# Reshaping a minibinder against regulator of microtubule dynamics protein 1

The target was regulator of microtubule dynamics protein 1 from Thelazia callipaeda, possibly a single domain of it. Its site was a largely helical surface, with hydrophobic side chains flanked by charges and loops.

Target sequence: MQNFISQKCVYFGGTTLAAAASLALTDKDLKKQPLWYQTAVRKLSFAIKYTNRKGFLDDVILLENLREKLAPYSDSTNADILWRYARVLLEIGLWTSSADKNRMKTFLEAEKMAEKAVQYENPHDPNADIHKWYGIILVKLTDFRSSKKLDEAKKHLERAIQLDPKDARSWEYLGLYFIPICIISHECLHY

Starting binder: SLTNVEKIALATYLSVRLWDLAQAGRTNPKIESKFLETLSELSDDEIDQVFDNYNQIVAEKESR

The binder's first helix lay along target W171, L174 and I179, while its third met A168, R169 and nearby loops. Residues numbered above 64 belong to the target, and the rest to the binder unless stated otherwise. Each round was compared with the parent sequence, the best design up to then. Every structure, gain, loss and neutral effect here was computed, not measured.

## E6->I + L10->A

E6 formed a salt bridge with K154 but sat near the like-charged E158, and L10 rested against I179. Predicted affinity decreased sharply. No reliable binding arrangement emerged, perhaps because a charge pair and a hydrophobic contact were removed together.

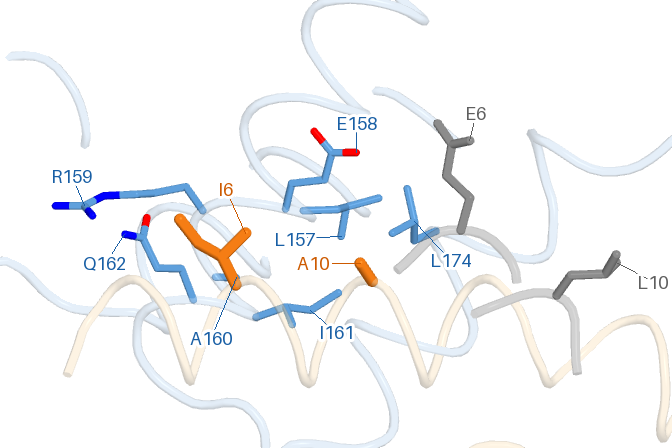
E6->I + L10->A overlaid on the parent's pose near target E158 and L174, with old side chains gray, new ones orange and target residues blue. Throughout, dashed lines are the polar contacts of just the one model drawn; the discussion ignores those that don't recur across predictions.

## A9->E + N28->R

A9 nestled against W171 and L174, while N28 had no lasting target contact. The pair was predicted to be very harmful. The binder's placement became uncertain; a carboxylate probably suited that hydrophobic spot poorly.

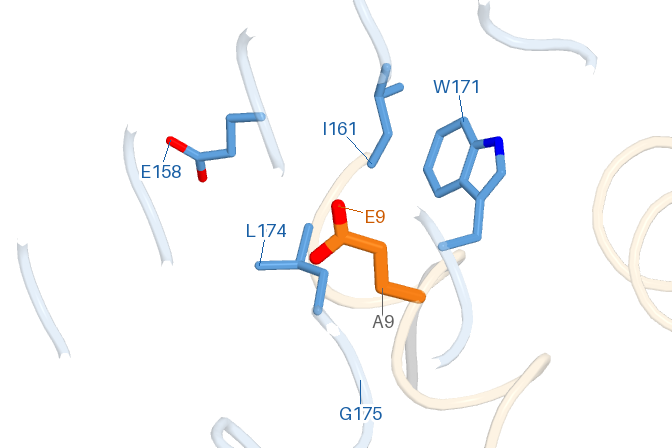
A9->E overlaid on the parent's pose, beside target W171 and L174.

## A9->I + Q49->M

Like A9, Q49 touched W171, and it also hydrogen-bonded to the P165 backbone. Computed binding went down steeply. I9 reached I179, but the binder shifted, and both that hydrogen bond and the K154 salt bridge disappeared. Even hydrophobic bulk seemed hard to accommodate at position 9.

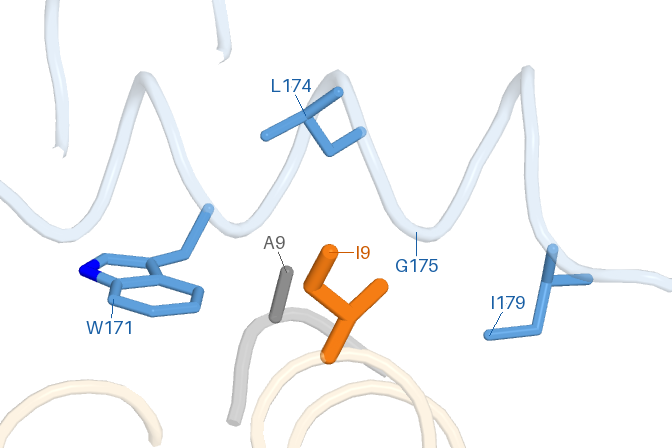
A9->I with target W171, L174 and I179.

## Q49->M + N53->T

Q49 bonded to P165, and N53 lay against A168 and W171. The modelled interface deteriorated. Packing persisted, but methionine could not make the P165 bond, and Q56 lost its bond to the A168 backbone. These polar losses may explain the decline.

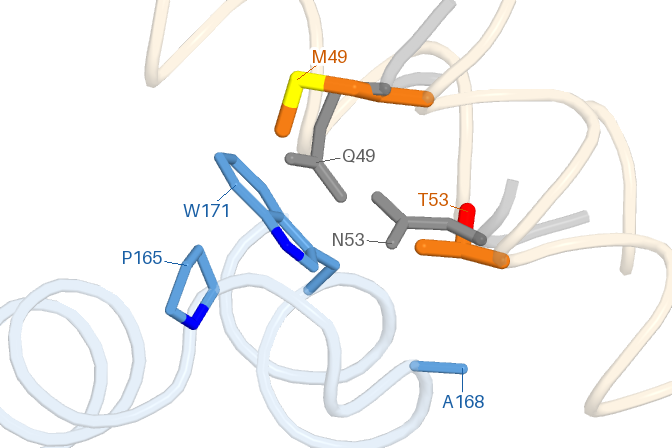
Q49->M + N53->T with target P165, A168 and W171.

## A9->V + L21->V

A9 sat against W171 and L174, whereas L21 only grazed E187. The replacements were expected to hurt badly. No dependable pose was found, suggesting that even valine might crowd position 9.

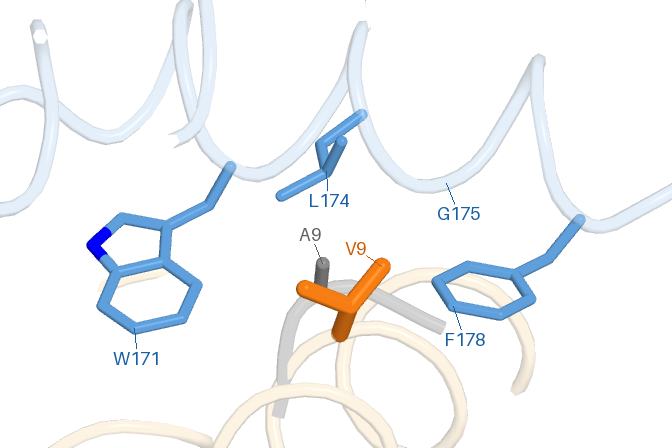
A9->V near target W171 and L174.

## A9->Q + L14->Y

This round paired A9, beside W171 and L174, with L14, which brushed I179. Predicted affinity fell a long way. Q9 kept alanine's partners, and Y14 skimmed P180 and I183. The contacts offered no clear explanation, though position 9 had again grown.

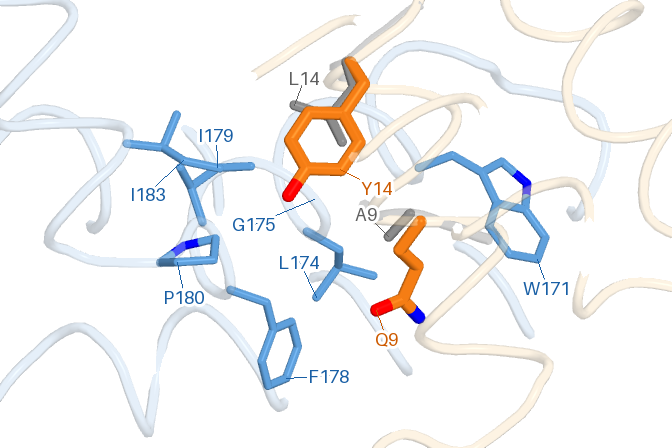
A9->Q + L14->Y with target W171, L174, P180 and I183.

## A9->Y + Q56->Y

A9 touched W171 and L174, and Q56 bonded to the backbones of K166 and A168. Computed binding dropped heavily. Y9 added a hydrogen bond to E158 and packing on I161 and F178, but V5 left W171 and Y56 lacked the backbone bonds. The new contacts apparently could not make up for those displaced.

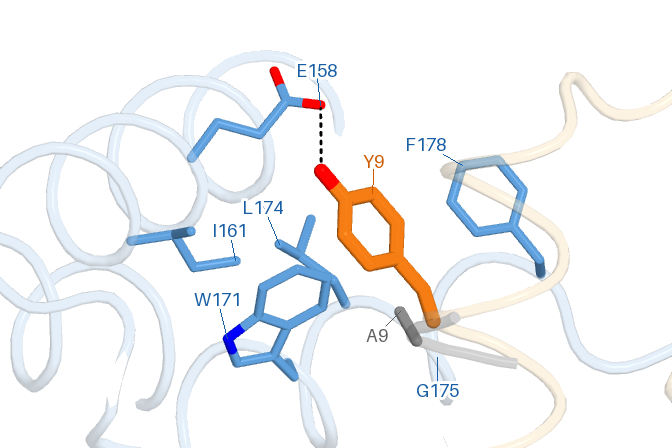
A9->Y with target E158, I161, W171 and F178.

## D20->W + I57->D

D20 hardly reached Y191, while I57 lay across A168, R169 and E172. The change was predicted to be harmful. W20 found no stable partner. D57 formed a salt bridge with R169 but approached the negative E172, probably a poor trade for hydrophobic packing.

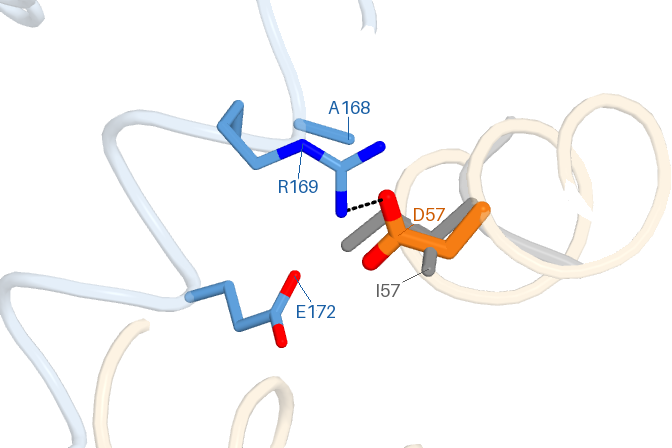
I57->D with target A168, R169 and E172.

## Y13->G + S15->A

Y13 covered G175, L176, I179 and C188, and S15 had no regular partner. The modelled interface improved, and this became the parent sequence. G13 made only glancing contact and A15 none that lasted, but L10 now reached F178. Removing the ring may have let the helix settle closer, although alanine's helix preference could also have contributed.

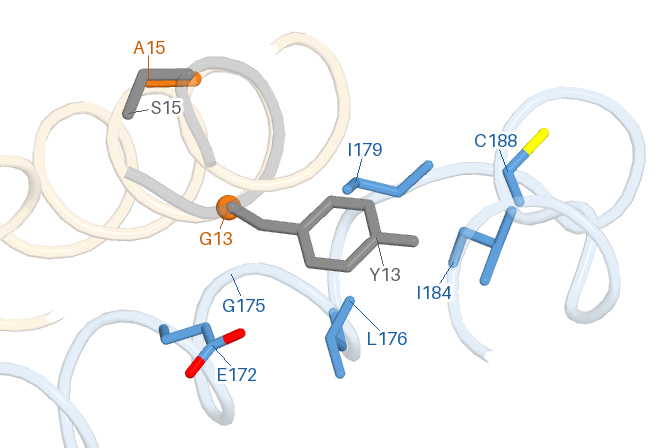
Y13->G + S15->A with target G175, L176, I179 and C188.

## T38->V + I57->V

T38 made no steady target contact, and I57 touched A168, R169 and E172. The pair was predicted to be harmless, but without a gain it was not kept. V57 retained A168 and R169, so the E172 contact looked dispensable.

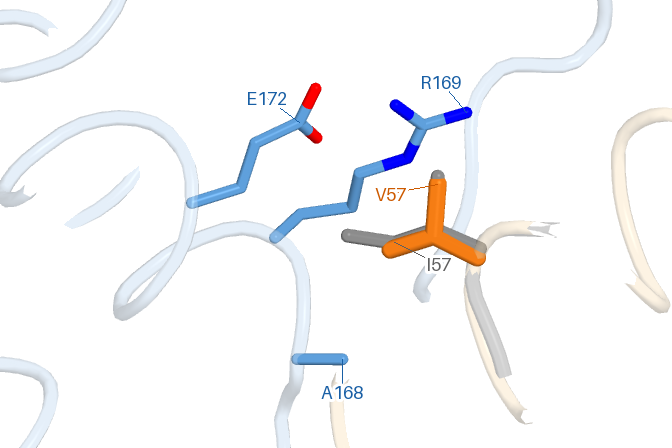
I57->V beside target A168, R169 and E172.

## E6->Q + I57->V

E6 still sat between K154 and E158 and now also touched F178; I57 spanned A168, R169 and E172. Predicted affinity increased, and both replacements entered the parent sequence. The binder shifted, and Q6 gave up the salt bridge, kept F178 and hydrogen-bonded to E158. Since V57 had appeared neutral in the previous round, turning repulsion into a hydrogen bond was the likelier cause.

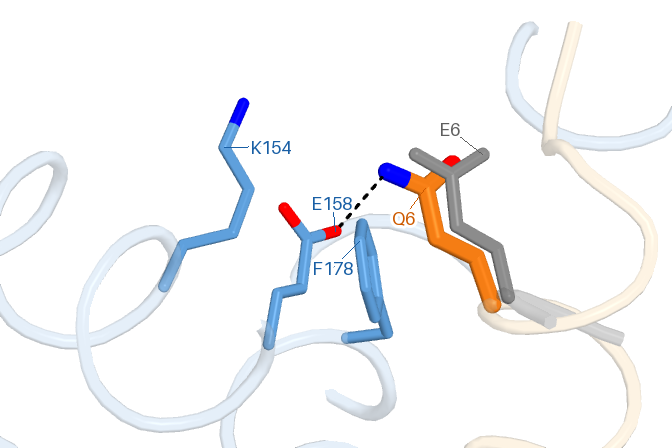
E6->Q with target K154, E158 and F178.

## A9->Y + S40->F

A9 still faced W171 and L174, while S40 had no consistent partner. The modelled interface deteriorated severely. Y9 bonded to E158, but the binder moved, Q6 lost E158 and F178, and L2 also left F178. The ring seemed to displace its neighbors.

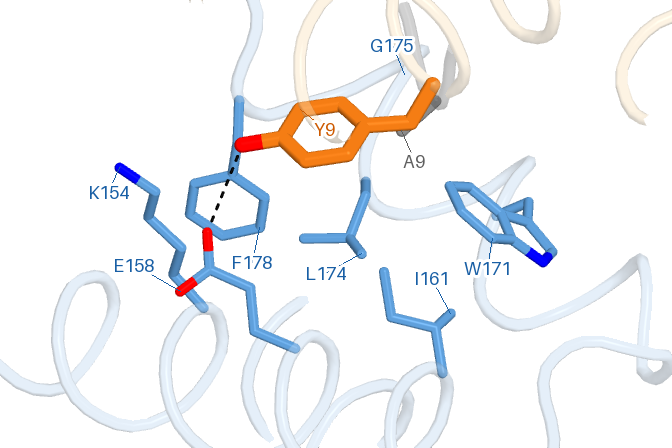
A9->Y with target E158, W171, L174 and F178.

## Q23->L + Y54->R

Neither original residue held a steady target contact. Computed binding went down dramatically. The new side chains found no partners either, yet Q49 lost W171 and V57 lost R169. An indirect effect on the binder's helices was possible, but the cause remained unclear.

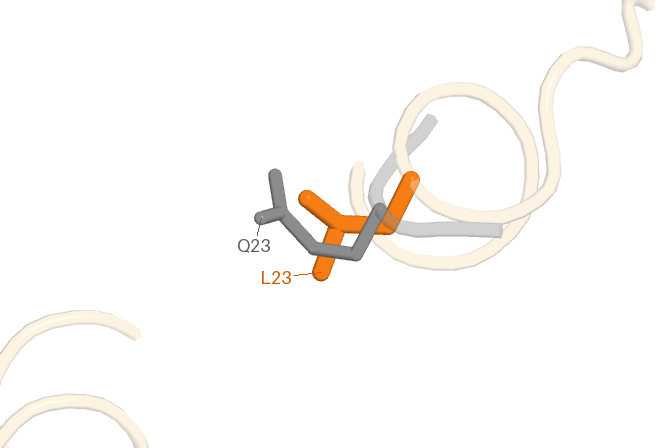
Q23->L, with no target residue close enough to draw.

## S1->M + E37->K

S1 grazed H190, and E37 leaned on L189. Predicted affinity was essentially unchanged, and the parent sequence stayed. Both contacts vanished, suggesting that neither mattered much.

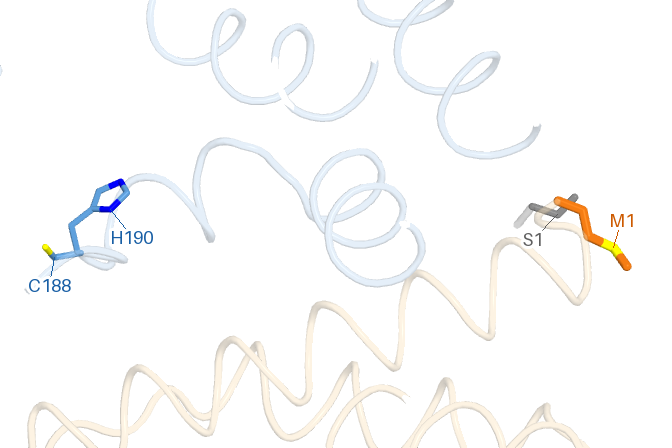
S1->M near target C188 and H190.

## Q49->F + S63->A

In this parent, Q49 simply packed against W171, and S63 had no lasting partner. The replacements were expected to hurt. F49 kept W171, but Q56 lost its A168 bond, as in the Q49->M + N53->T round. Hydrophobic replacements here may have disturbed the third helix's seating.

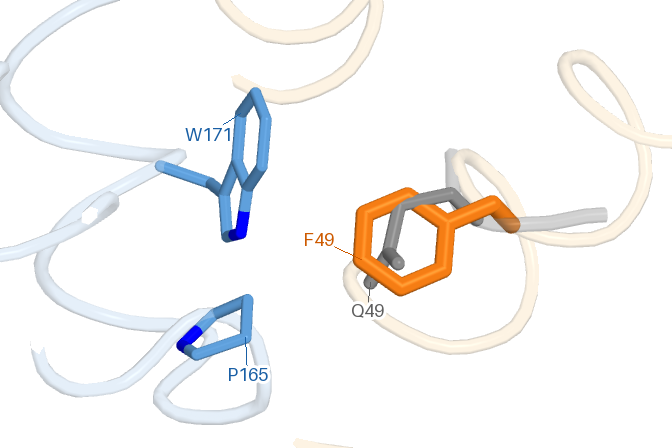
Q49->F with target P165 and W171.

## L10->W + Q56->L

L10 now fitted against F178, I179 and C182, while Q56 held the K166 and A168 backbones. The pair was predicted to be highly harmful. W10 retained only I179, and leucine could not supply the hydrogen bonds. Either loss could have been responsible.

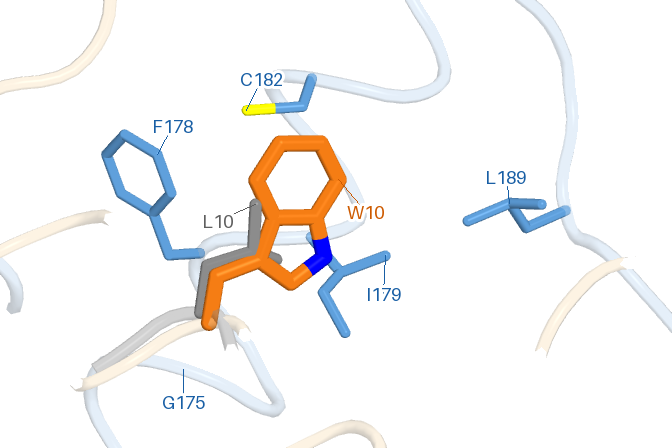
L10->W with target F178, I179 and C182.

## L10->Q + R64->Q

L10 occupied that same hydrophobic patch, and R64 formed a salt bridge with target D58 and bonded to the backbone of target F56. Computed binding went far down. The pose moved, Q10 kept only F178, and Q64 preserved the backbone bond without the salt bridge. Lost hydrophobic packing and lost charge pairing were both plausible causes.

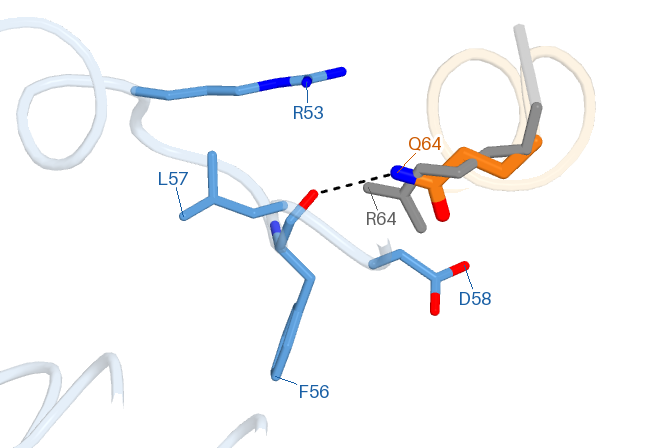
R64->Q with target F56 and D58.

## G13->A + E37->Q

G13 lightly touched E172, G175 and I179, and E37 lay on L189. Predicted affinity decreased. A13 packed against G175, L176 and I179, but L10 lost C182 and V57 lost A168. Q37 left L189, a loss tolerated earlier, so the added methyl probably wedged the helix outward.

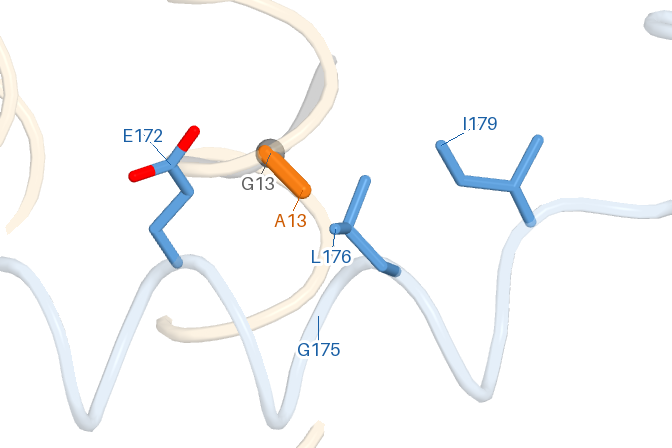
G13->A with target E172, G175, L176 and I179.

## The resulting design

The best design carried E6->Q + Y13->G + S15->A + I57->V. It was predicted to bind better than the start, with a confidently modelled interface.

Final binder: SLTNVQKIALATGLAVRLWDLAQAGRTNPKIESKFLETLSELSDDEIDQVFDNYNQVVAEKESR

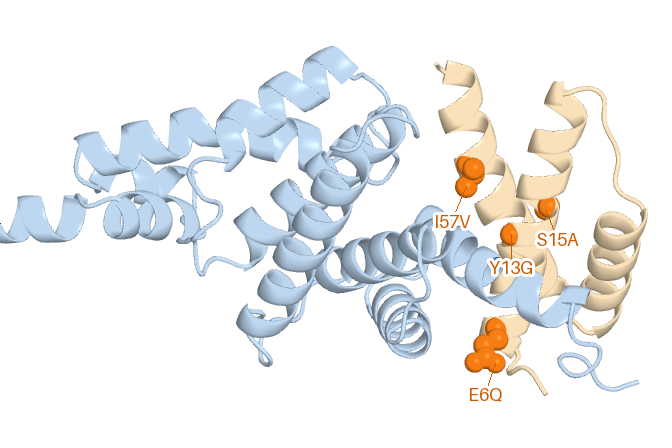
The final complex, with the target pale blue, the binder pale orange and the changed side chains as orange spheres.

## What this target wants

Because replacements came in pairs, these preferences remain inferences. The predictions favored a close-fitting first helix: alanine at 9 against W171 and L174, glycine at 13, and leucine at 10 against F178, I179 and C182. V5, I8 and T12 completed the packing around W171, and neutral glutamine at 6 suited E158.

Along the third helix, the predictions favored glutamine at 49 beside W171, glutamine at 56 for the K166 and A168 backbones, and valine or isoleucine at 57. N53 lay on A168 and W171, while E60 and R64 paired with target R169 and D58.

They argued against added bulk at 9 or 13, replacing L10, acids near E158 or E172, and hydrophobic substitutes for Q49 or Q56. A larger side chain often made new contacts while its neighbors lost theirs.